Design review of a minibinder against an SgcJ/EcaC family oxidoreductase

The binder covers an aromatic pocket, the helix beside it and the proline-rich C-terminal tail of an SgcJ/EcaC family oxidoreductase from Streptomyces phaeochromogenes. All structures and changes in binding described here are computed, not measured.

Target sequence: MGSAGSALPQLKRLIQRQADAWNRGDGTAFANTYAEDAEFITFDGTHLRGRPEMARNFQIYFDHYTKGTRLVFTKVPVTLRYPTPTTAVMITNGCVANPGEPECRPDSHSVQTYVAAHRERGWELVSFQNTRVQNLLPPPRT

Starting binder: SLAQIEFALKYPVMKKQLQRAMDRGARETQLYIERSGGKATDEDIREYARMAFERALNDFQNNMI

Folding the sequences together gives this model.
């Protein structure tokens, strides 16, 4: 009840756990920040449904594609809204930094939409979608 | 890397993501050709295709979530 009106501390802890799991390459820990029935949509429209599918695929990503990188949230929140007392929509900004580099890759800046529901265990992430910030391709030089 | 591309072919989710990346590169190149109205040279098209596929593959390999 009081926590329903103050989702931000719980949501910040959840996304910090996501960054921590990404940074150590732990797909199960990353997936555990989501509800069992959550749905995860990657920047390219890949749709993972449920925690087991998320854990499997996140582990592959972390082992073979994002190894050594750091997930950085650059603004939390951009927006936080409560369409109902038990539903939160949070927008964040994030990016990815290469190993040993203090700055994010310029092409990794992105915007996240999180949907959270207040359930028996508190606020849980039930939906996620990522959108990459992309500029038009530069024209060929003349 | 080529190894990451070959690795992706073994996993249904990653394979689909690779297919989407290839489709994006091709579609971007096709739109460029159409937009040029026949005025783009072969070299213009080749350079644009290189940039489009490089970006799509980079997103697949390095920025995929």
């Amino acid at each position: 009840m009081g926590s329903a009106g103050s989702a931000l501390p719980q949501l910040k802890r959840l996304i910090q756990r996501q960054a921590d799991a990404w940074n150590r390459g732990d797909g199960t820990a990353f997936a555990n920040t989501y509800a069992e029935d959550a749905e995860f949509i990657t920047f390219d429209g890949t749709h993972l449904r449920g925690r087991p599918e998320m854990a499997r695929n996140f582990q592959i990503y972390f082992d073979h594609y994002t190894k050594g990188t750091r997930l950085v949230f650059t603004k939390v929140p951009v927006t936080l809204r409560y369409p109902t007392p038990t539903t939160a929509v949070m927008i964040t900004n994030g990016c990815v930094a290469n190993p040993g580099e203090p700055e994010c890759r310029p092409d990794s800046h992105s915007v996240q939409t999180y949907v959270a529901a207040h359930r028996e265990r508190g606020w849980e992430l039930v939906s996620f979608q990522n959108t990459r910030v992309q500029n038009l391709l530069p024209p060929p030089r003349t | 890397s080529l190894a990451q591309i070959e690795f992706a072919l073994k996993y249904p989710v990653m394979k689909k993501q690779l297919q989407r990346a290839m489709d994006r590169g091709a579609r971007e190149t096709q739109l460029y050709i159409e937009r040029s109205g026949g005025k783009a040279t072969d070299e213009d098209i080749r350079e644009y295709a290189r940039m489009a596929f490089e970006r799509a593959l980079n997103d697949f390999q390095n920025n995929m979530i």

The binder has 65 residues in three helices and ends in a short loop that reaches into the pocket. Each mutant is made from, and compared with, the best design so far, called the template.

Mutant 1. Edited by R55L, the binder is predicted to bind less strongly. Arg55, in helix 3, lies against the target's Leu137 and hydrogen-bonds to its Asn135 backbone. Leucine cannot make that bond, but the mutant has no reliable modelled pose, so the cause is uncertain.

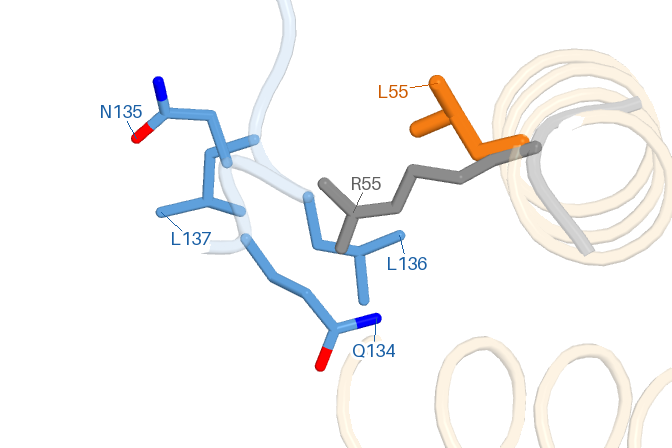
R55L near target Asn135 and Leu137, with the old side chain gray, the new one orange and target residues blue. In every panel, a dashed line is a polar contact in that particular model; a bond that most other predictions lack is treated as absent in the text.

Mutant 2. Benchmarked against the template, M64P ranks higher for predicted binding and replaces it. Both methionine and proline in this terminal loop rest on the target's Tyr61 and Tyr65. Some polar contacts nearby disappear, while binder Asn63 gains contact with target Trp22. Proline restricts the backbone and plausibly holds the loop in a shape suited to the pocket.

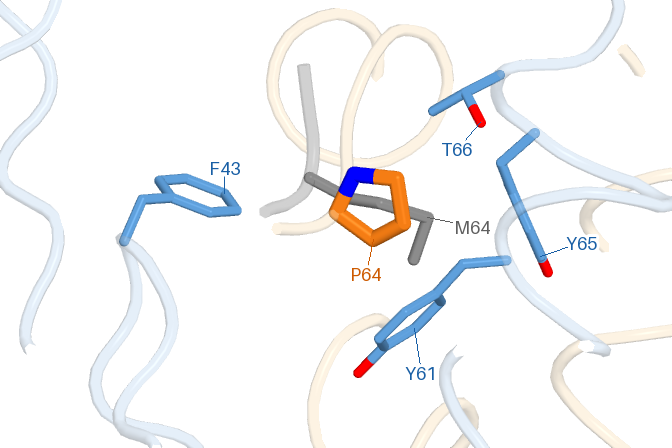
M64P beside target Tyr61 and Tyr65.

Mutant 3. Given N63V+P64F, the binder is predicted to bind far worse. Valine loses Asn63's contacts with target Trp22 and Arg132, and its backbone bonds to target Tyr61 instead. Phenylalanine leaves target Tyr65 and reaches Thr42 and Phe58. The loop appears to be rearranged, though neither mutation can be blamed alone.

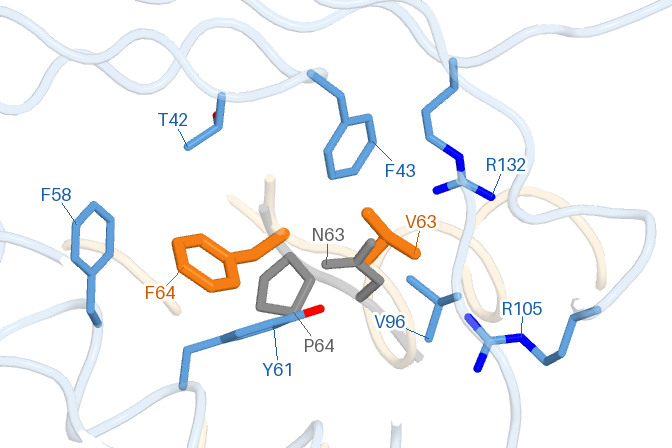
N63V+P64F among target Thr42, Phe58, Tyr61 and Arg132.

Mutant 4. With N63Y, the binder is expected to bind less strongly. Tyrosine keeps the asparagine's contacts with target Trp22 and Arg132, adds Val96 and Ser108, and hydrogen-bonds to Ser110. These gains do not explain the decline; the ring may be too bulky here.

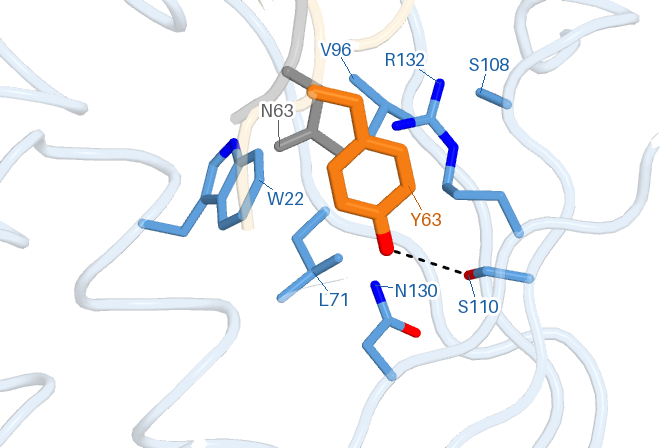
N63Y among target Trp22, Val96, Ser110 and Arg132.

Mutant 5. Against the template, Q61I+P64L ranks lower for predicted binding. Binder position 61 only grazes target Tyr65 either way, and leucine meets the same two tyrosines as proline. However, binder Asn63 loses target Trp22 and its backbone bond to Arg132. This fits a role for proline in shaping the loop, although the pair does not isolate it.

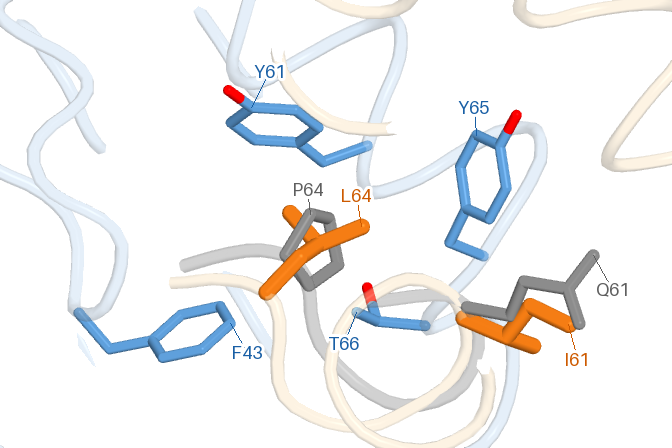
Q61I+P64L beside target Tyr61 and Tyr65.

Mutant 6. If given M14A, the binder is expected to bind about as well, and the template stays. Met14, in helix 2, covers the target's Ile60, Tyr61 and Tyr65, whereas alanine only brushes Tyr65. Despite its central position, the methionine seems dispensable.

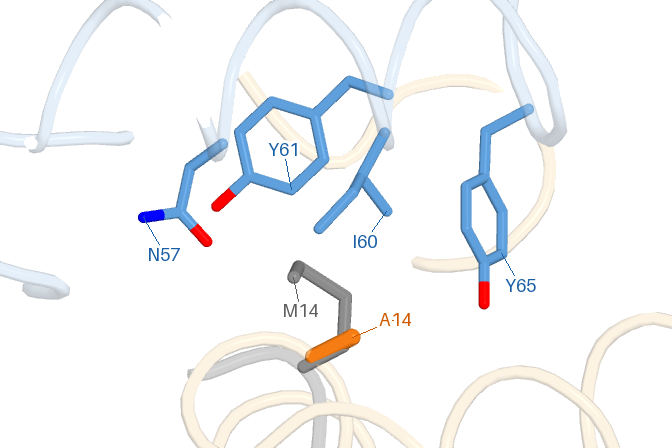
M14A facing target Ile60, Tyr61 and Tyr65.

Mutant 7. Edited by Y32E, the binder is predicted to bind far less strongly. Tyr32, in helix 2, rests on Pro140 of the target's tail, a favorable pairing of rings that glutamate cannot reproduce. No dependable pose emerges, so the cause could be this contact or the binder's own fold.

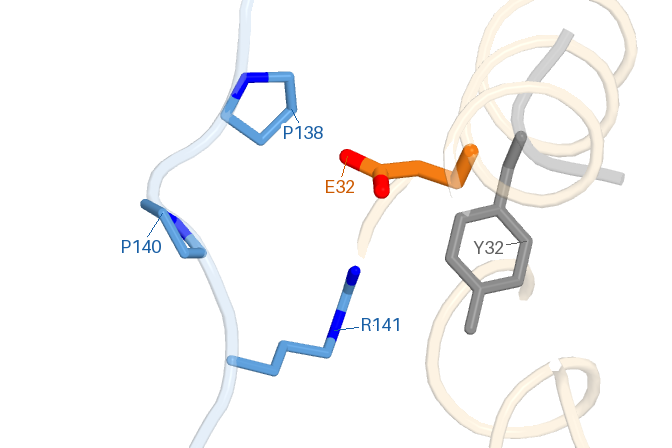
Y32E near target Pro138, Pro140 and Arg141.

Mutant 8. Compared with the template, Y11W ranks lower for predicted binding. Either ring, in the loop after helix 1, lies on target Ile60, but the mutant loses the hydrogen bond from binder Gln17 to target Thr46. The larger ring finds no new partner and may nudge helix 2.

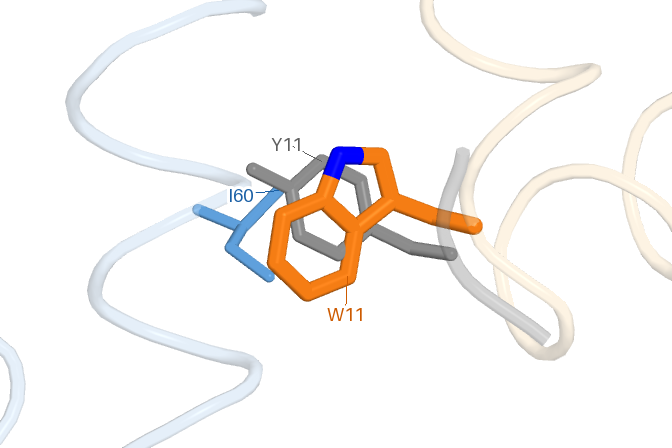
Y11W against target Ile60.

Mutant 9. Given F7S+A8E, the binder is predicted to bind worse. In helix 1, serine gives up most of Phe7's contact with target His64, while glutamate gains packing and a hydrogen bond with target Tyr65. Binder Gln4 also loses its bond to the His64 backbone. Lost nonpolar cover may outweigh the gain, but the two mutations are not separated.

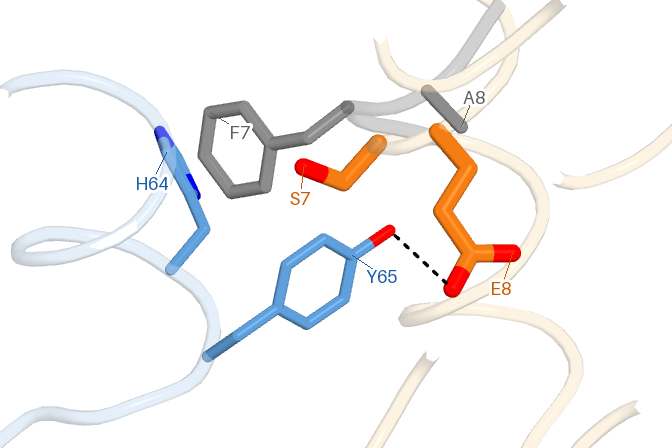
F7S+A8E beside target His64 and Tyr65.

Mutant 10. With M51R+I65F, the binder is expected to bind more strongly, and both mutations enter the template. Met51 hardly reaches target Pro138, whereas arginine hydrogen-bonds to its backbone and lies along Leu137. At the binder's terminus, phenylalanine keeps the isoleucine's backbone bonds and its contacts with target Trp22, Phe40 and Tyr61, and adds Phe30, Phe58 and Phe62. Fuller occupation of the aromatic pocket and a better hold on the tail could both contribute.

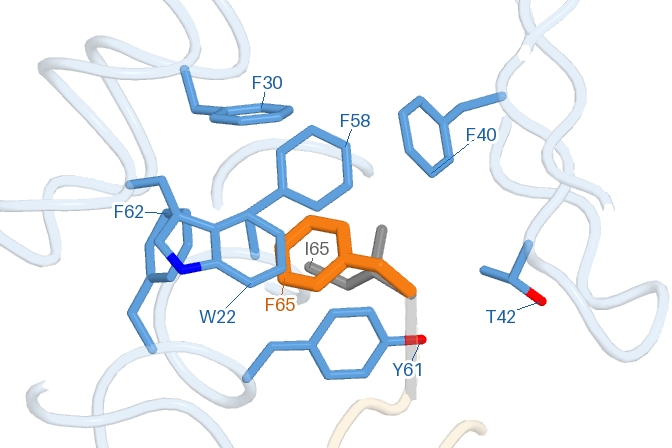
I65F among target Trp22, Phe30, Phe40, Phe58, Tyr61 and Phe62.

Mutant 11. Benchmarked against this template, F7V ranks higher for predicted binding and is carried forward. Valine gives up the phenylalanine's contact with target Ile60 but keeps His64 and Tyr65, and the backbone of binder Ala8 now bonds to target Tyr65. A compact nonpolar side chain may let helix 1 settle closer.

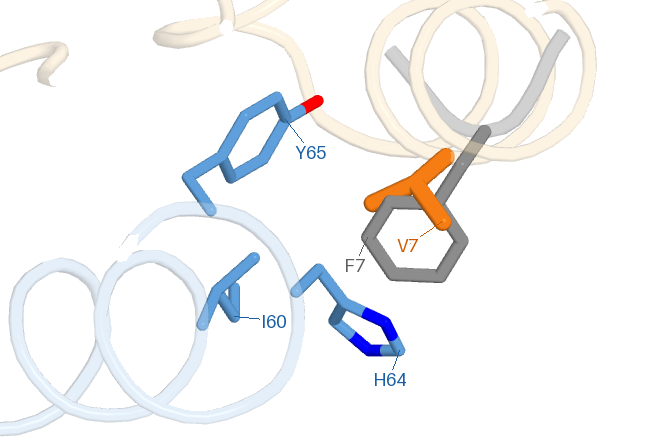
F7V beside target Ile60, His64 and Tyr65.

Mutant 12. If given Y11N, the binder is predicted to bind about as well, so Tyr11 stays. Asparagine still touches target Ile60, suggesting that this contact needs no aromatic ring.

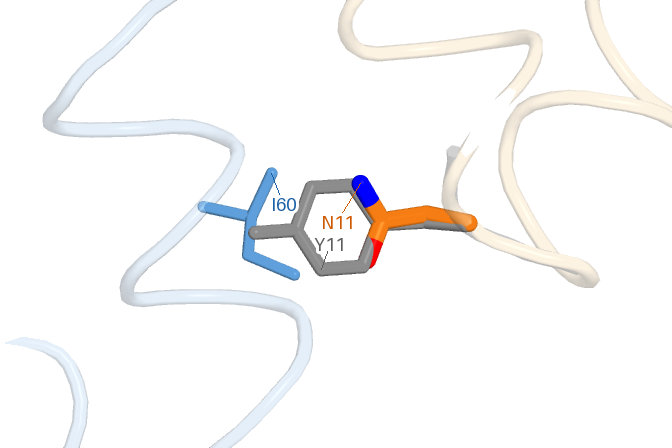
Y11N against target Ile60.

Mutant 13. Edited by P64I, the binder is predicted to bind less strongly. Isoleucine keeps proline's contacts with target Tyr61 and Tyr65, but binder Asn63 again loses its backbone bond to target Arg132. New salt bridges elsewhere do not compensate. This single mutation supports the inference that proline matters for backbone shape more than for nonpolar surface.

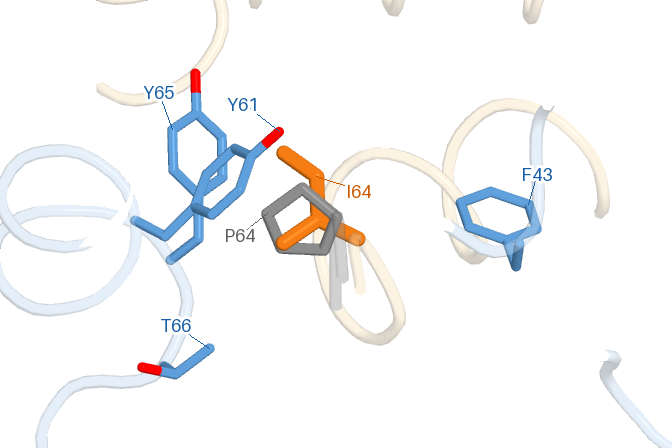
P64I beside target Tyr61 and Tyr65.

Mutant 14. Against the template, D44I ranks about equally for predicted binding and is not kept. The binder's Asp44, in helix 3, only skims target Pro140. Isoleucine packs against that proline, but binder Tyr32 loses it, so one contact may simply replace another.

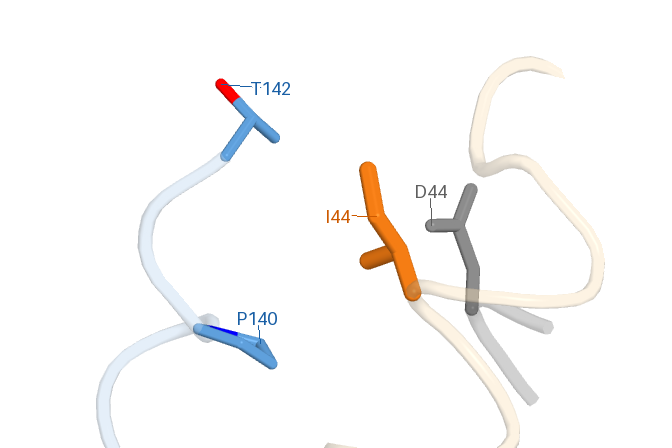
D44I near target Pro140 and Thr142.

Mutant 15. Given R24L, the binder is expected to bind worse. Arg24, in helix 2, lies against target Phe43, while leucine makes no lasting contact with the target. Arginine's length probably matters, and its charge may suit the neighboring target Asp44.

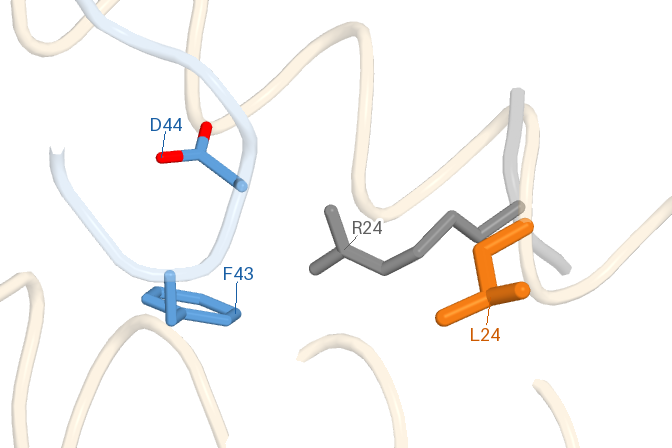
R24L near target Phe43 and Asp44.

Mutant 16. With Y11N+D44E, the binder is expected to bind about as strongly, and the template stands. Asparagine again preserves the contact with target Ile60. Glutamate, like the aspartate before it, remains at the fringe, just reaching target Pro140 and Thr142. Both positions appear tolerant of these polar side chains.

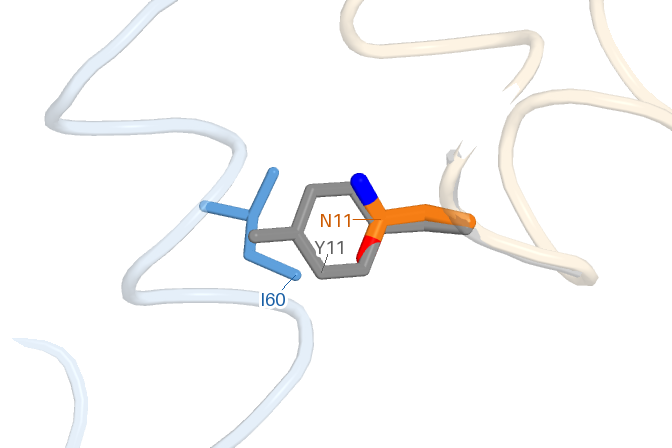
Y11N against target Ile60.

Mutant 17. Compared with the template, V7Q ranks lower for predicted binding. Glutamine adds a hydrogen bond to target His64 but loses valine's contact with Tyr65. An exposed hydrogen bond competes with water and may be worth less than the nonpolar packing it replaces.

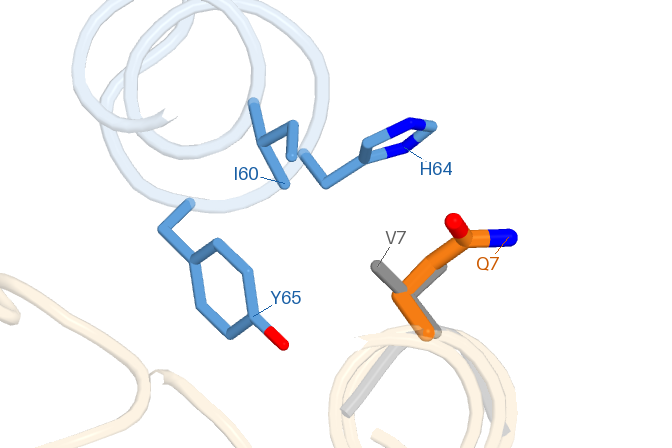
V7Q beside target Ile60, His64 and Tyr65.

Mutant 18. If given R55Q+Q61L, the binder is predicted to bind about as well, and neither mutation is kept. Glutamine retains target Leu137 but loses the arginine's contact with Gln134 and its bond to the Asn135 backbone. Leucine turns a glancing contact with target Tyr65 into packing, which may compensate. Alternatively, position 55 may accept a polar substitute better than the leucine tried on the starting binder.

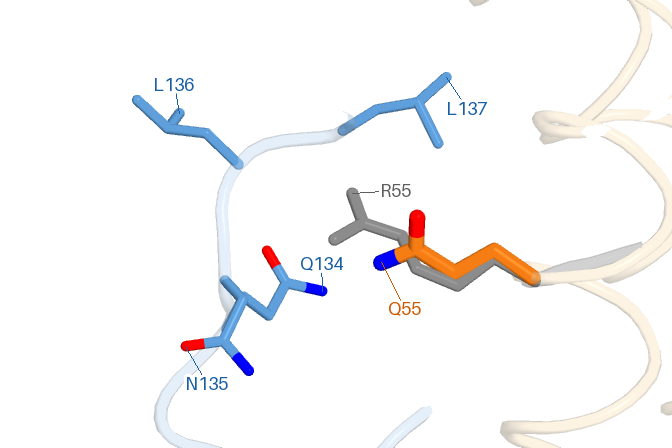
R55Q near target Gln134, Asn135 and Leu137.

The best design is mutant 11, which carries F7V+M51R+M64P+I65F. It is predicted to bind far better than the starting binder, and its interface is modelled with confidence.

Final binder: SLAQIEVALKYPVMKKQLQRAMDRGARETQLYIERSGGKATDEDIREYARRAFERALNDFQNNPF

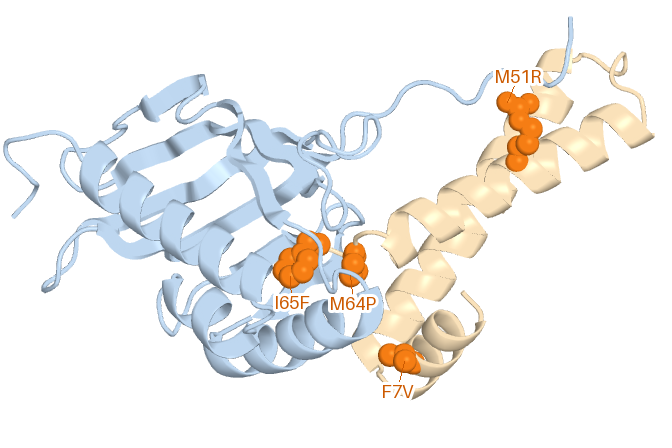
The final complex, with the target pale blue, the binder pale orange and the side chains that differ from the start as orange spheres.

The predictions favor a binder anchored by its terminal loop. Phe65 fills the target's aromatic pocket and bonds through its backbone to target Phe43 and Asn130, although it was tested only together with Arg51. Before it, the loop does best with proline at 64 and asparagine at 63. Larger nonpolar residues at 64 and tyrosine at 63 are best avoided, even when they add contacts.

Along the target's tail, the favored binder residues are Tyr32 against Pro140 and Arg51 and Arg55 across Leu137, where they can also bond to exposed backbone. On the target's helix, His64 and Tyr65 prefer a compact nonpolar partner such as valine at binder position 7, while target Phe43 is better served by arginine than leucine at 24. The predictions also disfavor glutamate at 32, leucine at 55, glutamine at 7 and tryptophan at 11. Binder positions 14 and 44 tolerate the changes tried, as does 11 with asparagine, but none of these offers a predicted gain.